# Design review: a nanobody against a minor tail protein

## The starting design

The target was a minor tail protein, possibly a single domain of it, and the binder was a 117-residue nanobody (VHH). All structures and binding effects here are computed estimates that only experiment could confirm.

Target sequence: MTESDFGMTPDTADDNPVNTFPPNVFPLGAAVTVAYGSNERPFCTLGNLYRILGYLTGEVPGADDINSVIAECRHHVTHQLPTDMRTENPPPPPGDDVADIAWLGTVIGKYGPRITLTAMPGSPNNPTASDTTEGSTDA

Starting design: EVQLVESGGGLVQTGGSLRLSCTASGSILSLIFMGWYRQVPGTQYELVAGINNDDRTYYEDSVKGRFTISRDNAKNTLYLQMNSLKPEDTGMYYCAGISDSTYELSWGQGTQVTVSS

This is the structural model for those sequences.
Amino acid sequence: MTESDFGMTPDTADDNPVNTFPPNVFPLGAAVTVAYGSNERPFCTLGNLYRILGYLTGEVPGADDINSVIAECRHHVTHQLPTDMRTENPPPPPGDDVADIAWLGTVIGKYGPRITLTAMPGSPNNPTASDTTEGSTDA
Amino acid sequence: EVQLVESGGGLVQTGGSLRLSCTASGSILSLIFMGWYRQVPGTQYELVAGINNDDRTYYEDSVKGRFTISRDNAKNTLYLQMNSLKPEDTGMYYCAGISDSTYELSWGQGTQVTVSS
Repeated sequence: MTESDFGMTPDTADDNPVNTFPPNVFPLGAAVTVAYGSNERPFCTLGNLYRILGYLTGEVPGADDINSVIAECRHHVTHQLPTDMRTENPPPPPGDDVADIAWLGTVIGKYGPRITLTAMPGSPNNPTASDTTEGSTDA
Repeated sequence: EVQLVESGGGLVQTGGSLRLSCTASGSILSLIFMGWYRQVPGTQYELVAGINNDDRTYYEDSVKGRFTISRDNAKNTLYLQMNSLKPEDTGMYYCAGISDSTYELSWGQGTQVTVSS
């Protein structure tokens, strides 16, 4: 069985509430908001949008900065989506919210409710950031 | 948190009809989307039909004109009327919903639809 199962019961959320998620695991909707959406075209809650952007960059953005930070992270997140999702299940054109949410349901069903992401290169949350030179400022 | 329970699946001949029902444990007005998904074993899930909380609908091309999704908000129930059934409609059918508070997908346990030739 793959970890991309479809979240079989309502009590799954109670066993793993949002504030107990591993720091690098997000609702698929948060990732697709960064990859395809915006603050005005969300596929996740605002709280999860702040959490994913804070994780990706190391700093939670201000409200006025959300879209610029999405744009900064978009390429990095898009390339972590399931490979066939981008080619086989592209999002609908913007402007039709029923199509948007139907599409979200489709991709959650196909690829699972959650996704593990690596942070932006150079972010303190990126595993390769452990060899950054900025941690030794004196001595 | 909404629990979803499907019913109405079964065995039917080609050309026949079935009506699937999905009853929620709470108000379906908290769901921005509800839909019916199907899976044939060994394949991916596909959205068959969907409905938003303002009653706008979506249908997969292969079921347009044959299937009708609807809901009864007072009964917290989603329906799928399936007419002119074909063997390729055979599969496990799942009711699912997306909460406006979490944007997470809740699933039922599924109901089997089998269409004999």

Residues are numbered sequentially along each chain, without an antibody numbering scheme.

The nanobody lay along a target helix. In CDR2, Arg56 formed a salt bridge with target Asp96 and joined Asn52 against target Val98. Binder Ile32 and Phe33 of CDR1 met target Ile101, while binder Phe33, Leu47 and Tyr58 surrounded target Ala102.

In CDR3, binder Ile98 touched target Ile101 and Leu104, binder Leu105 rested on target Ile108, and binder Tyr103 reached from target Ile101 to Phe43 and Cys44 in a neighbouring loop. From the framework, Tyr37 hydrogen-bonded to the backbone of target Gly105, Trp107 covered target Gly109, and Gln44 met target Lys110.

Each design was made from, and compared with, the best one so far, called the working design.

## CDR3 and its neighbours

In the presence of T102Y, predicted binding appeared unaffected. Binder Thr102 had only grazed target Thr45, and the larger tyrosine did the same. Binder Tyr103 picked up target Leu104, to no evident benefit, and the replacement was not kept.

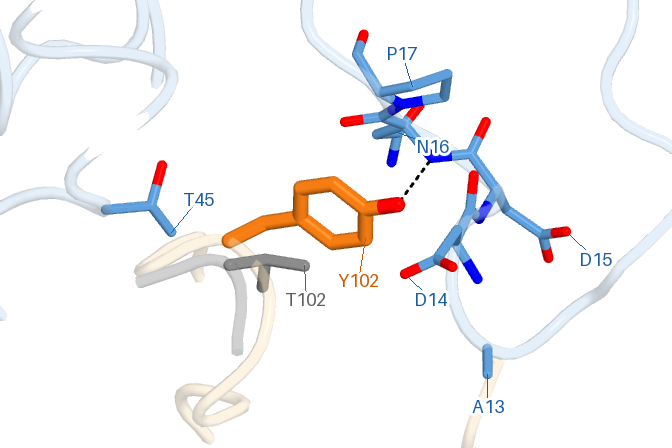
T102Y near target Thr45 and the stretch from Ala13 to Pro17, with the old side chain gray, the new one orange and target residues blue. Only one of the repeated predictions is pictured each time, with dashes for its possible hydrogen bonds; some don't hold up in repeat predictions, and the text doesn't count them.

F33L+Y103I+E104Q was likely a looser binder than the working design. The model could not place it reliably. Binder Glu104 had made no steady contact, but Phe33 and Tyr103 had both flanked target Ile101, and smaller aliphatic side chains may have covered that surface poorly. The individual effects could not be separated.

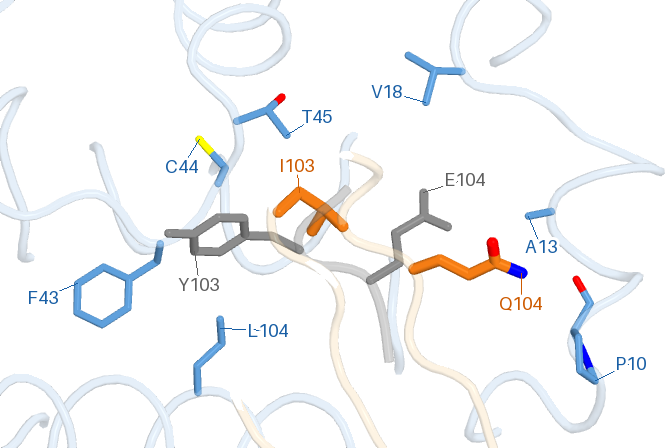
Y103I+E104Q laid onto the earlier design's pose, near target Phe43, Cys44, Thr45 and Leu104.

The I98L+L105I variant was predicted to engage the target about as strongly as the working design. The pose shifted, with binder Leu98 keeping target Ile101 but losing Leu104, and binder Ile105 still meeting target Ile108. Exchanging these isomers preserved size and hydrophobicity, which probably explains the tolerance. The starting design stayed in place.

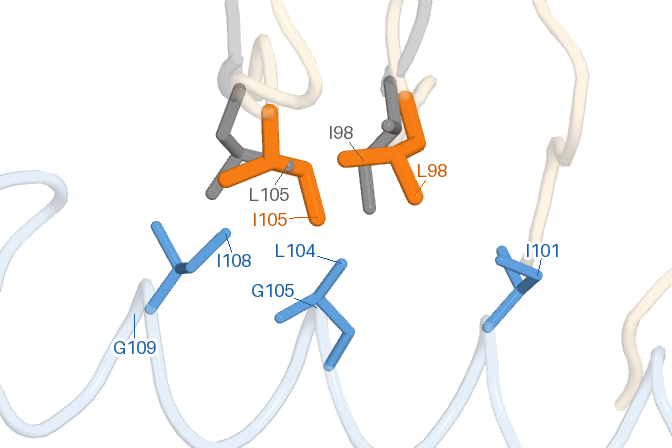
I98L+L105I beside target Ile101, Leu104 and Ile108.

## CDR1 and CDR2 around target Val98

F33R+N52T+Y103F made predicted binding much weaker. No dependable pose emerged. Binder Asn52 had touched target Val98, and Y103F removed only a hydroxyl from the ring facing the target loop. The harshest change chemically was F33R, which put a charge where a ring had covered target Ile101 and Ala102, although it was not tested alone.

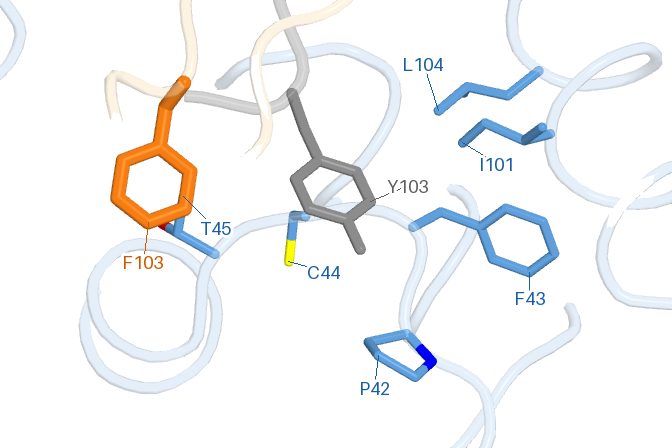
Y103F laid onto the earlier design's pose, near target Pro42, Phe43, Cys44 and Ile101.

In silico, F33V+N52Y+R56T lowered affinity for the target. Its placement was again uncertain. The replacements shrank the binder's cover over target Ile101 and Ala102, added bulk beside target Val98, and removed the charge that had paired with target Asp96. Any of these could have contributed.

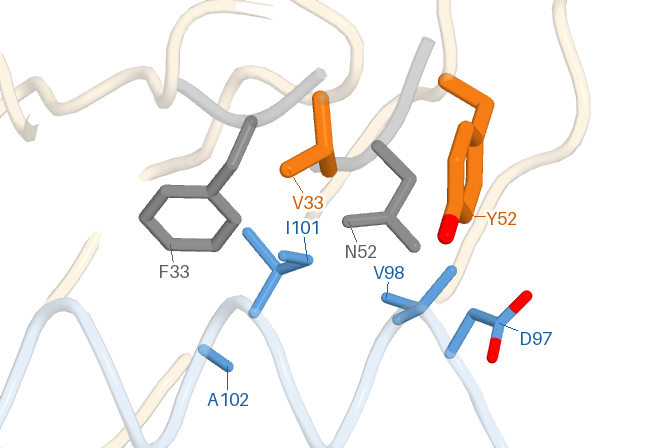
N52Y+F33V near target Asp97, Val98, Ile101 and Ala102.

With D55G+R56K, modelled binding appeared unchanged. Binder position 55 made no steady contact as either aspartate or glycine. Lys56 kept the salt bridge to target Asp96 but gave up arginine's contact with target Val98, suggesting that either basic side chain could serve here. The pair was not adopted.

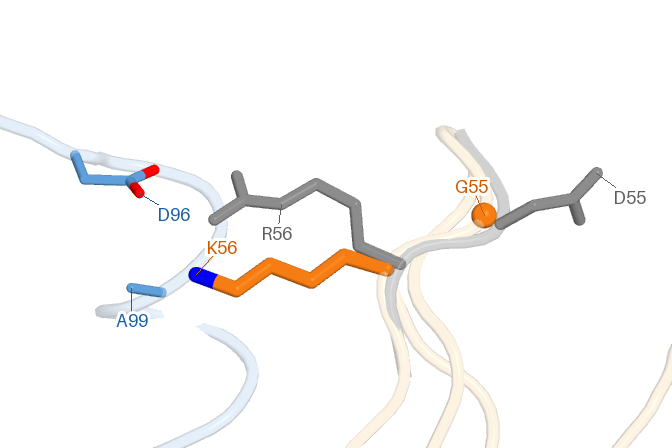
R56K+D55G near target Asp96 and Ala99, with the old binder laid onto the new pose.

## Along the face of the helix

I98K was expected to bind more loosely than the working design. It yielded no trustworthy pose. Binder Ile98 had sat against target Ile101 and Leu104, and burying a lysine's charge among such nonpolar side chains would probably be costly.

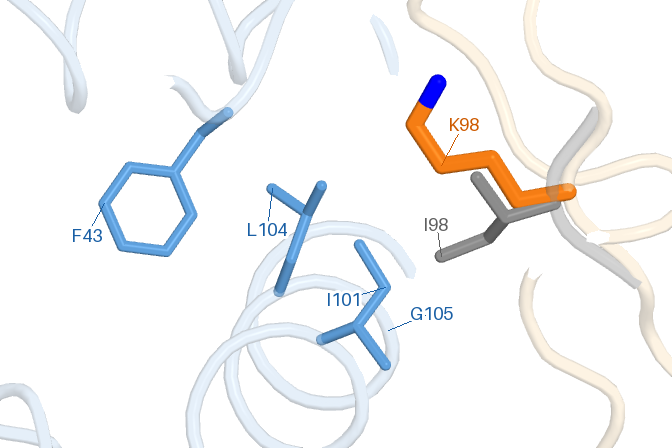
I98K laid onto the earlier design's pose, near target Phe43, Ile101 and Leu104.

The Y58L+L105F variant engaged the target more strongly in the model than the working design did. The pose shifted: binder Leu58 met target Val98 and Ala99, where the tyrosine had met Ala102, and binder Phe105 covered target Gly105 as well as Ile108. The hydrogen bond from binder Tyr37 moved from the backbone of target Gly105 to that of Ala102. The two replacements may together have allowed a closer seat on the helix, and this became the working design.

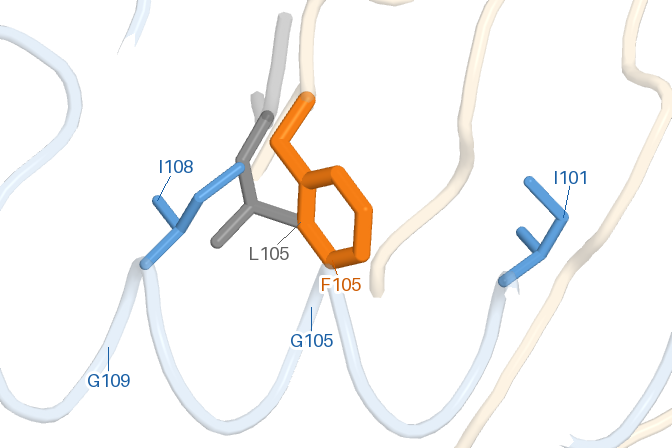
L105F beside target Ile101, Gly105, Ile108 and Gly109.

R56K made no difference to predicted binding. In the new pose, binder Arg56 had paired with target Asp96 and Asp97, whereas lysine kept only the contact with target Val98. These salt bridges apparently added little, perhaps because water competes for exposed charges. Arginine stayed for the next design.

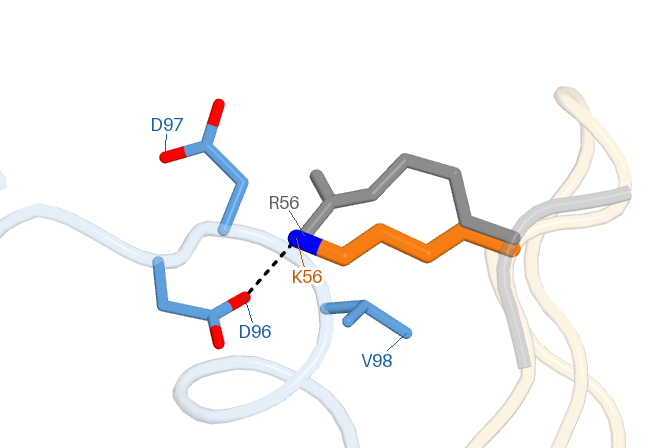
R56K near target Asp96, Asp97 and Val98.

In silico, R56K+S101G+F105L raised affinity for the target. Binder Lys56 only brushed target Val98, binder Gly101 kept serine's faint contact with target Thr45 but not Asp15, and binder Leu105 held target Ile108 without Gly105. The new contacts came from the framework, where Tyr45 and Tyr94 reached target Phe6 and Tyr45 also met target Lys110.

Since R56K alone had been neutral, the gain may have come from a more flexible CDR3, the smaller side chain at 105, or the combination. All three replacements were carried forward.

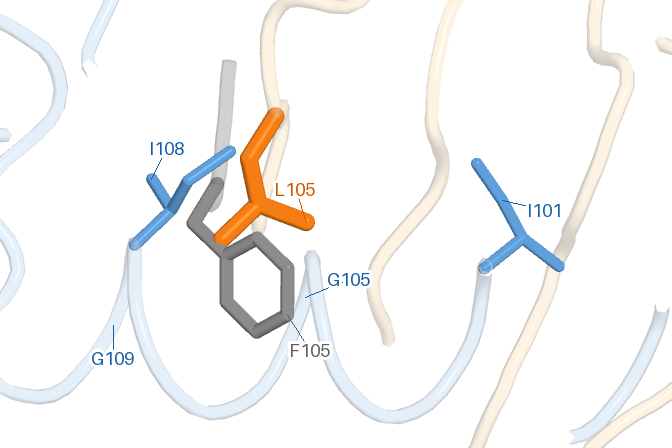
F105L beside target Ile101, Gly105, Ile108 and Gly109.

## CDR1 and the CDR3 turn

In the presence of F33D+T102K, predicted binding appeared greatly diminished. The model found no convincing placement. Binder Thr102 had hardly touched target Thr45, whereas Phe33 had by now spanned target Val98, Ile101 and Ala102. The likelier cause was therefore the aspartate, a short, charged side chain facing a nonpolar patch near the target's own aspartates.

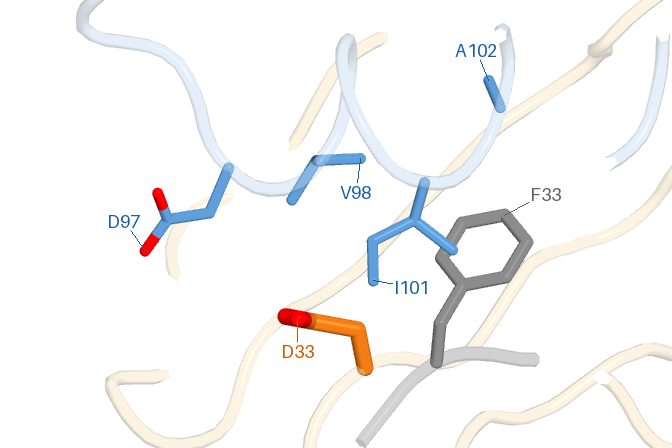
F33D near target Asp97, Val98, Ile101 and Ala102.

D100A was likely a tighter binder than the working design. The contacts did not explain this: binder position 100 had no steady partner before or after, and the framework lost its contacts with target Phe6 and Met8. Removing a negative charge may have suited this acidic target, or alanine may have favored a useful loop shape. The replacement was kept.

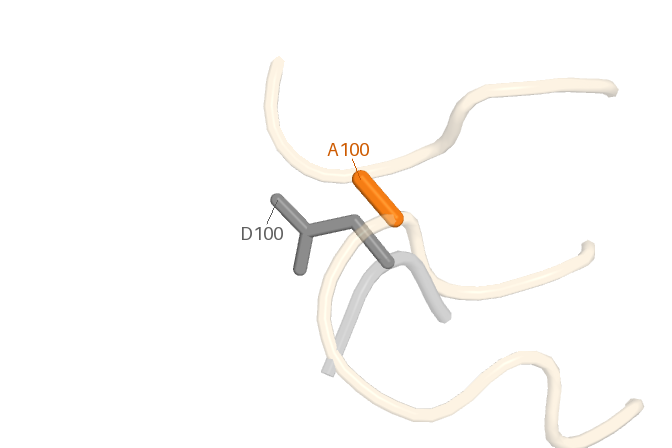
D100A, with no target residue close enough to be drawn.

## The side chains around target Ile101 and Gly105

The L105F variant was predicted to engage the target far less strongly than the working design. The ring added target Leu104 and Gly105 to the existing contact with Ile108, but the pose shifted. More contact did not mean a better fit, and since the same replacement had earlier been part of a gain, its effect seemed to depend on the surrounding residues. Leucine was retained.

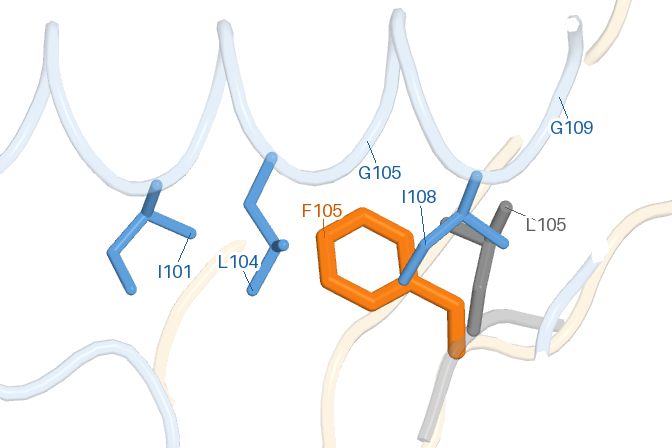
L105F beside target Leu104, Gly105 and Ile108.

I32Y made computed binding much weaker. Binder Ile32 had leaned against target Ile101, while the tyrosine found no steady partner. In this setting, the longer ring apparently could not take over the isoleucine's nonpolar contact.

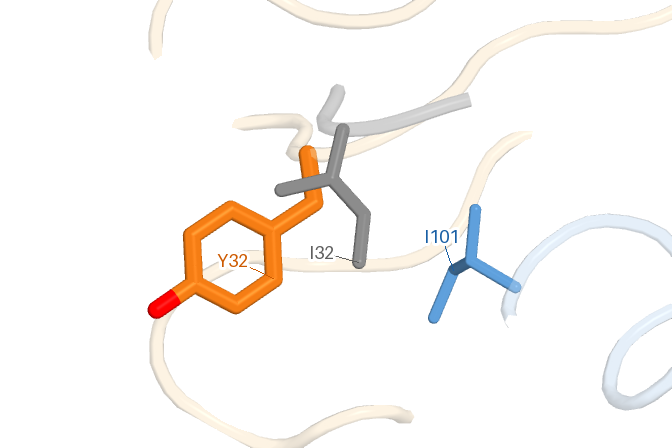
I32Y near target Ile101.

In silico, N52R+L105Y sharply lowered affinity for the target. Binder Arg52 still touched target Val98. In a shifted pose, binder Tyr105 left target Ile108 for Ile101, Leu104 and Gly105 and hydrogen-bonded to the backbone of Ile101, while binder Trp107 gained target Gly105. Losing Ile108 or accommodating the long arginine may have outweighed these additions.

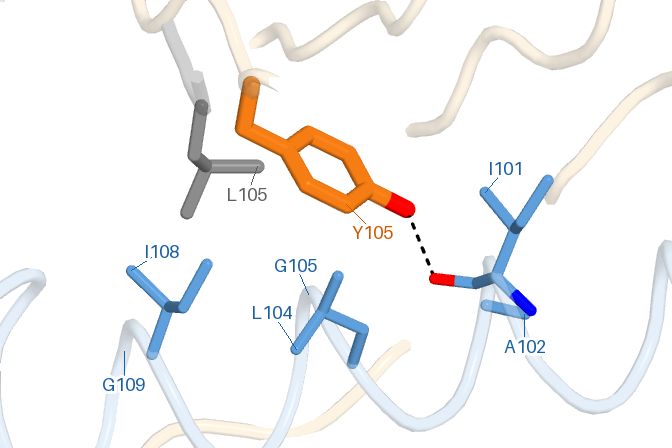
L105Y beside target Ile101, Leu104, Gly105 and Ile108.

With I32Y+I98F+L105F, predicted binding appeared enhanced. The pose shifted, and binder Tyr32 now both met target Ile101 and hydrogen-bonded to target Asp97. Binder Phe98 kept the contact with target Ile101, and binder Phe105 spanned target Ile101, Leu104, Gly105 and Ile108. Binder Tyr103 traded target Ile101 for Pro42, and binder Trp107 gained target Gly105.

I32Y and L105F had each been strongly unfavorable alone on the same working design, so the three rings plausibly fitted as a group around target Ile101. I98F was never tested alone and could not be given the credit. The combination became the working design.

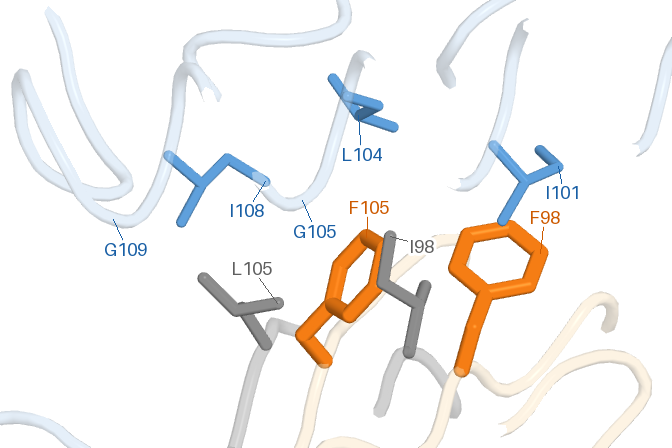
L105F+I98F beside target Ile101, Leu104, Gly105 and Ile108.

Y32F+F33P+L58F was expected to bind far more loosely than the working design. Its position on the target could not be settled. Y32F removed the hydroxyl suited to bonding with target Asp97, and L58F added bulk beside target Val98. F33P replaced the ring over target Val98, Ile101 and Ala102 with a proline that could also have distorted CDR1. None of the three was kept.

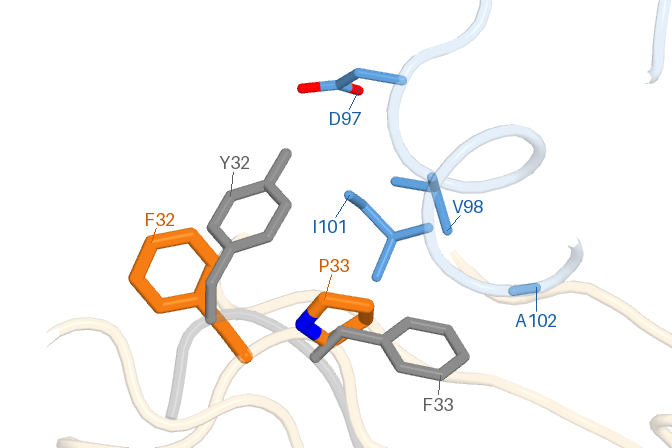
F33P+Y32F laid onto the earlier design's pose, near target Asp97, Val98, Ile101 and Ala102.

## The final design

The best design overall carried I32Y+R56K+Y58L+I98F+D100A+S101G+L105F. It was predicted to bind far better than the starting design, with a confidently modelled interface in which binder Lys56 paired with target Asp96 and touched Val98.

Final sequence: EVQLVESGGGLVQTGGSLRLSCTASGSILSLYFMGWYRQVPGTQYELVAGINNDDKTLYEDSVKGRFTISRDNAKNTLYLQMNSLKPEDTGMYYCAGFSAGTYEFSWGQGTQVTVSS

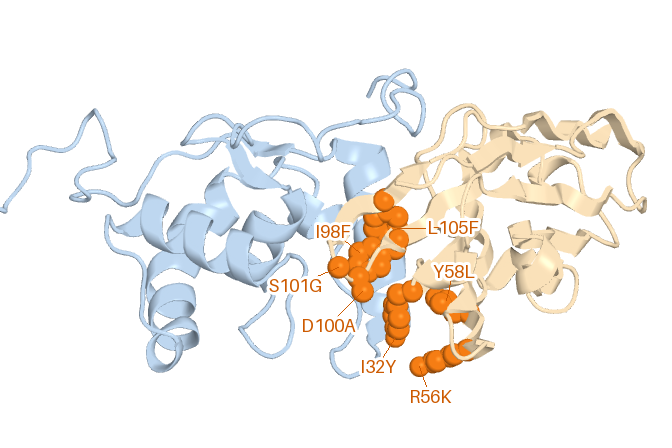
The final complex, with the target pale blue, the binder pale orange and side chains that differ from the start shown as orange spheres.

## What this target wants

The predictions favored nonpolar cover along the target helix from Val98 to Gly109, centred on Ile101. Binder Phe33 appeared worth preserving: every design that replaced it fared worse, although each carried other replacements too. Binder position 98 accepted isoleucine, leucine or phenylalanine in the settings tried, but not lysine. At 32 and 105, isoleucine and leucine suited the design with Ile98, while Tyr32 and Phe105 were favored together with Phe98.

Around this core, the best model kept binder Asn52 and Leu58 against target Val98, Tyr103 against the target loop from Pro42 to Thr45, and Tyr37 bonded to the helix backbone. Binder position 56 accepted arginine or lysine near target Asp96. Alanine was favored over aspartate at binder position 100, despite making no steady contact.

The predictions argued against putting charges on the helix's nonpolar face, shrinking Phe33, or adding a ring at binder position 32 or 105 without considering its neighbours. They also gave little reason to value an extra contact for its own sake.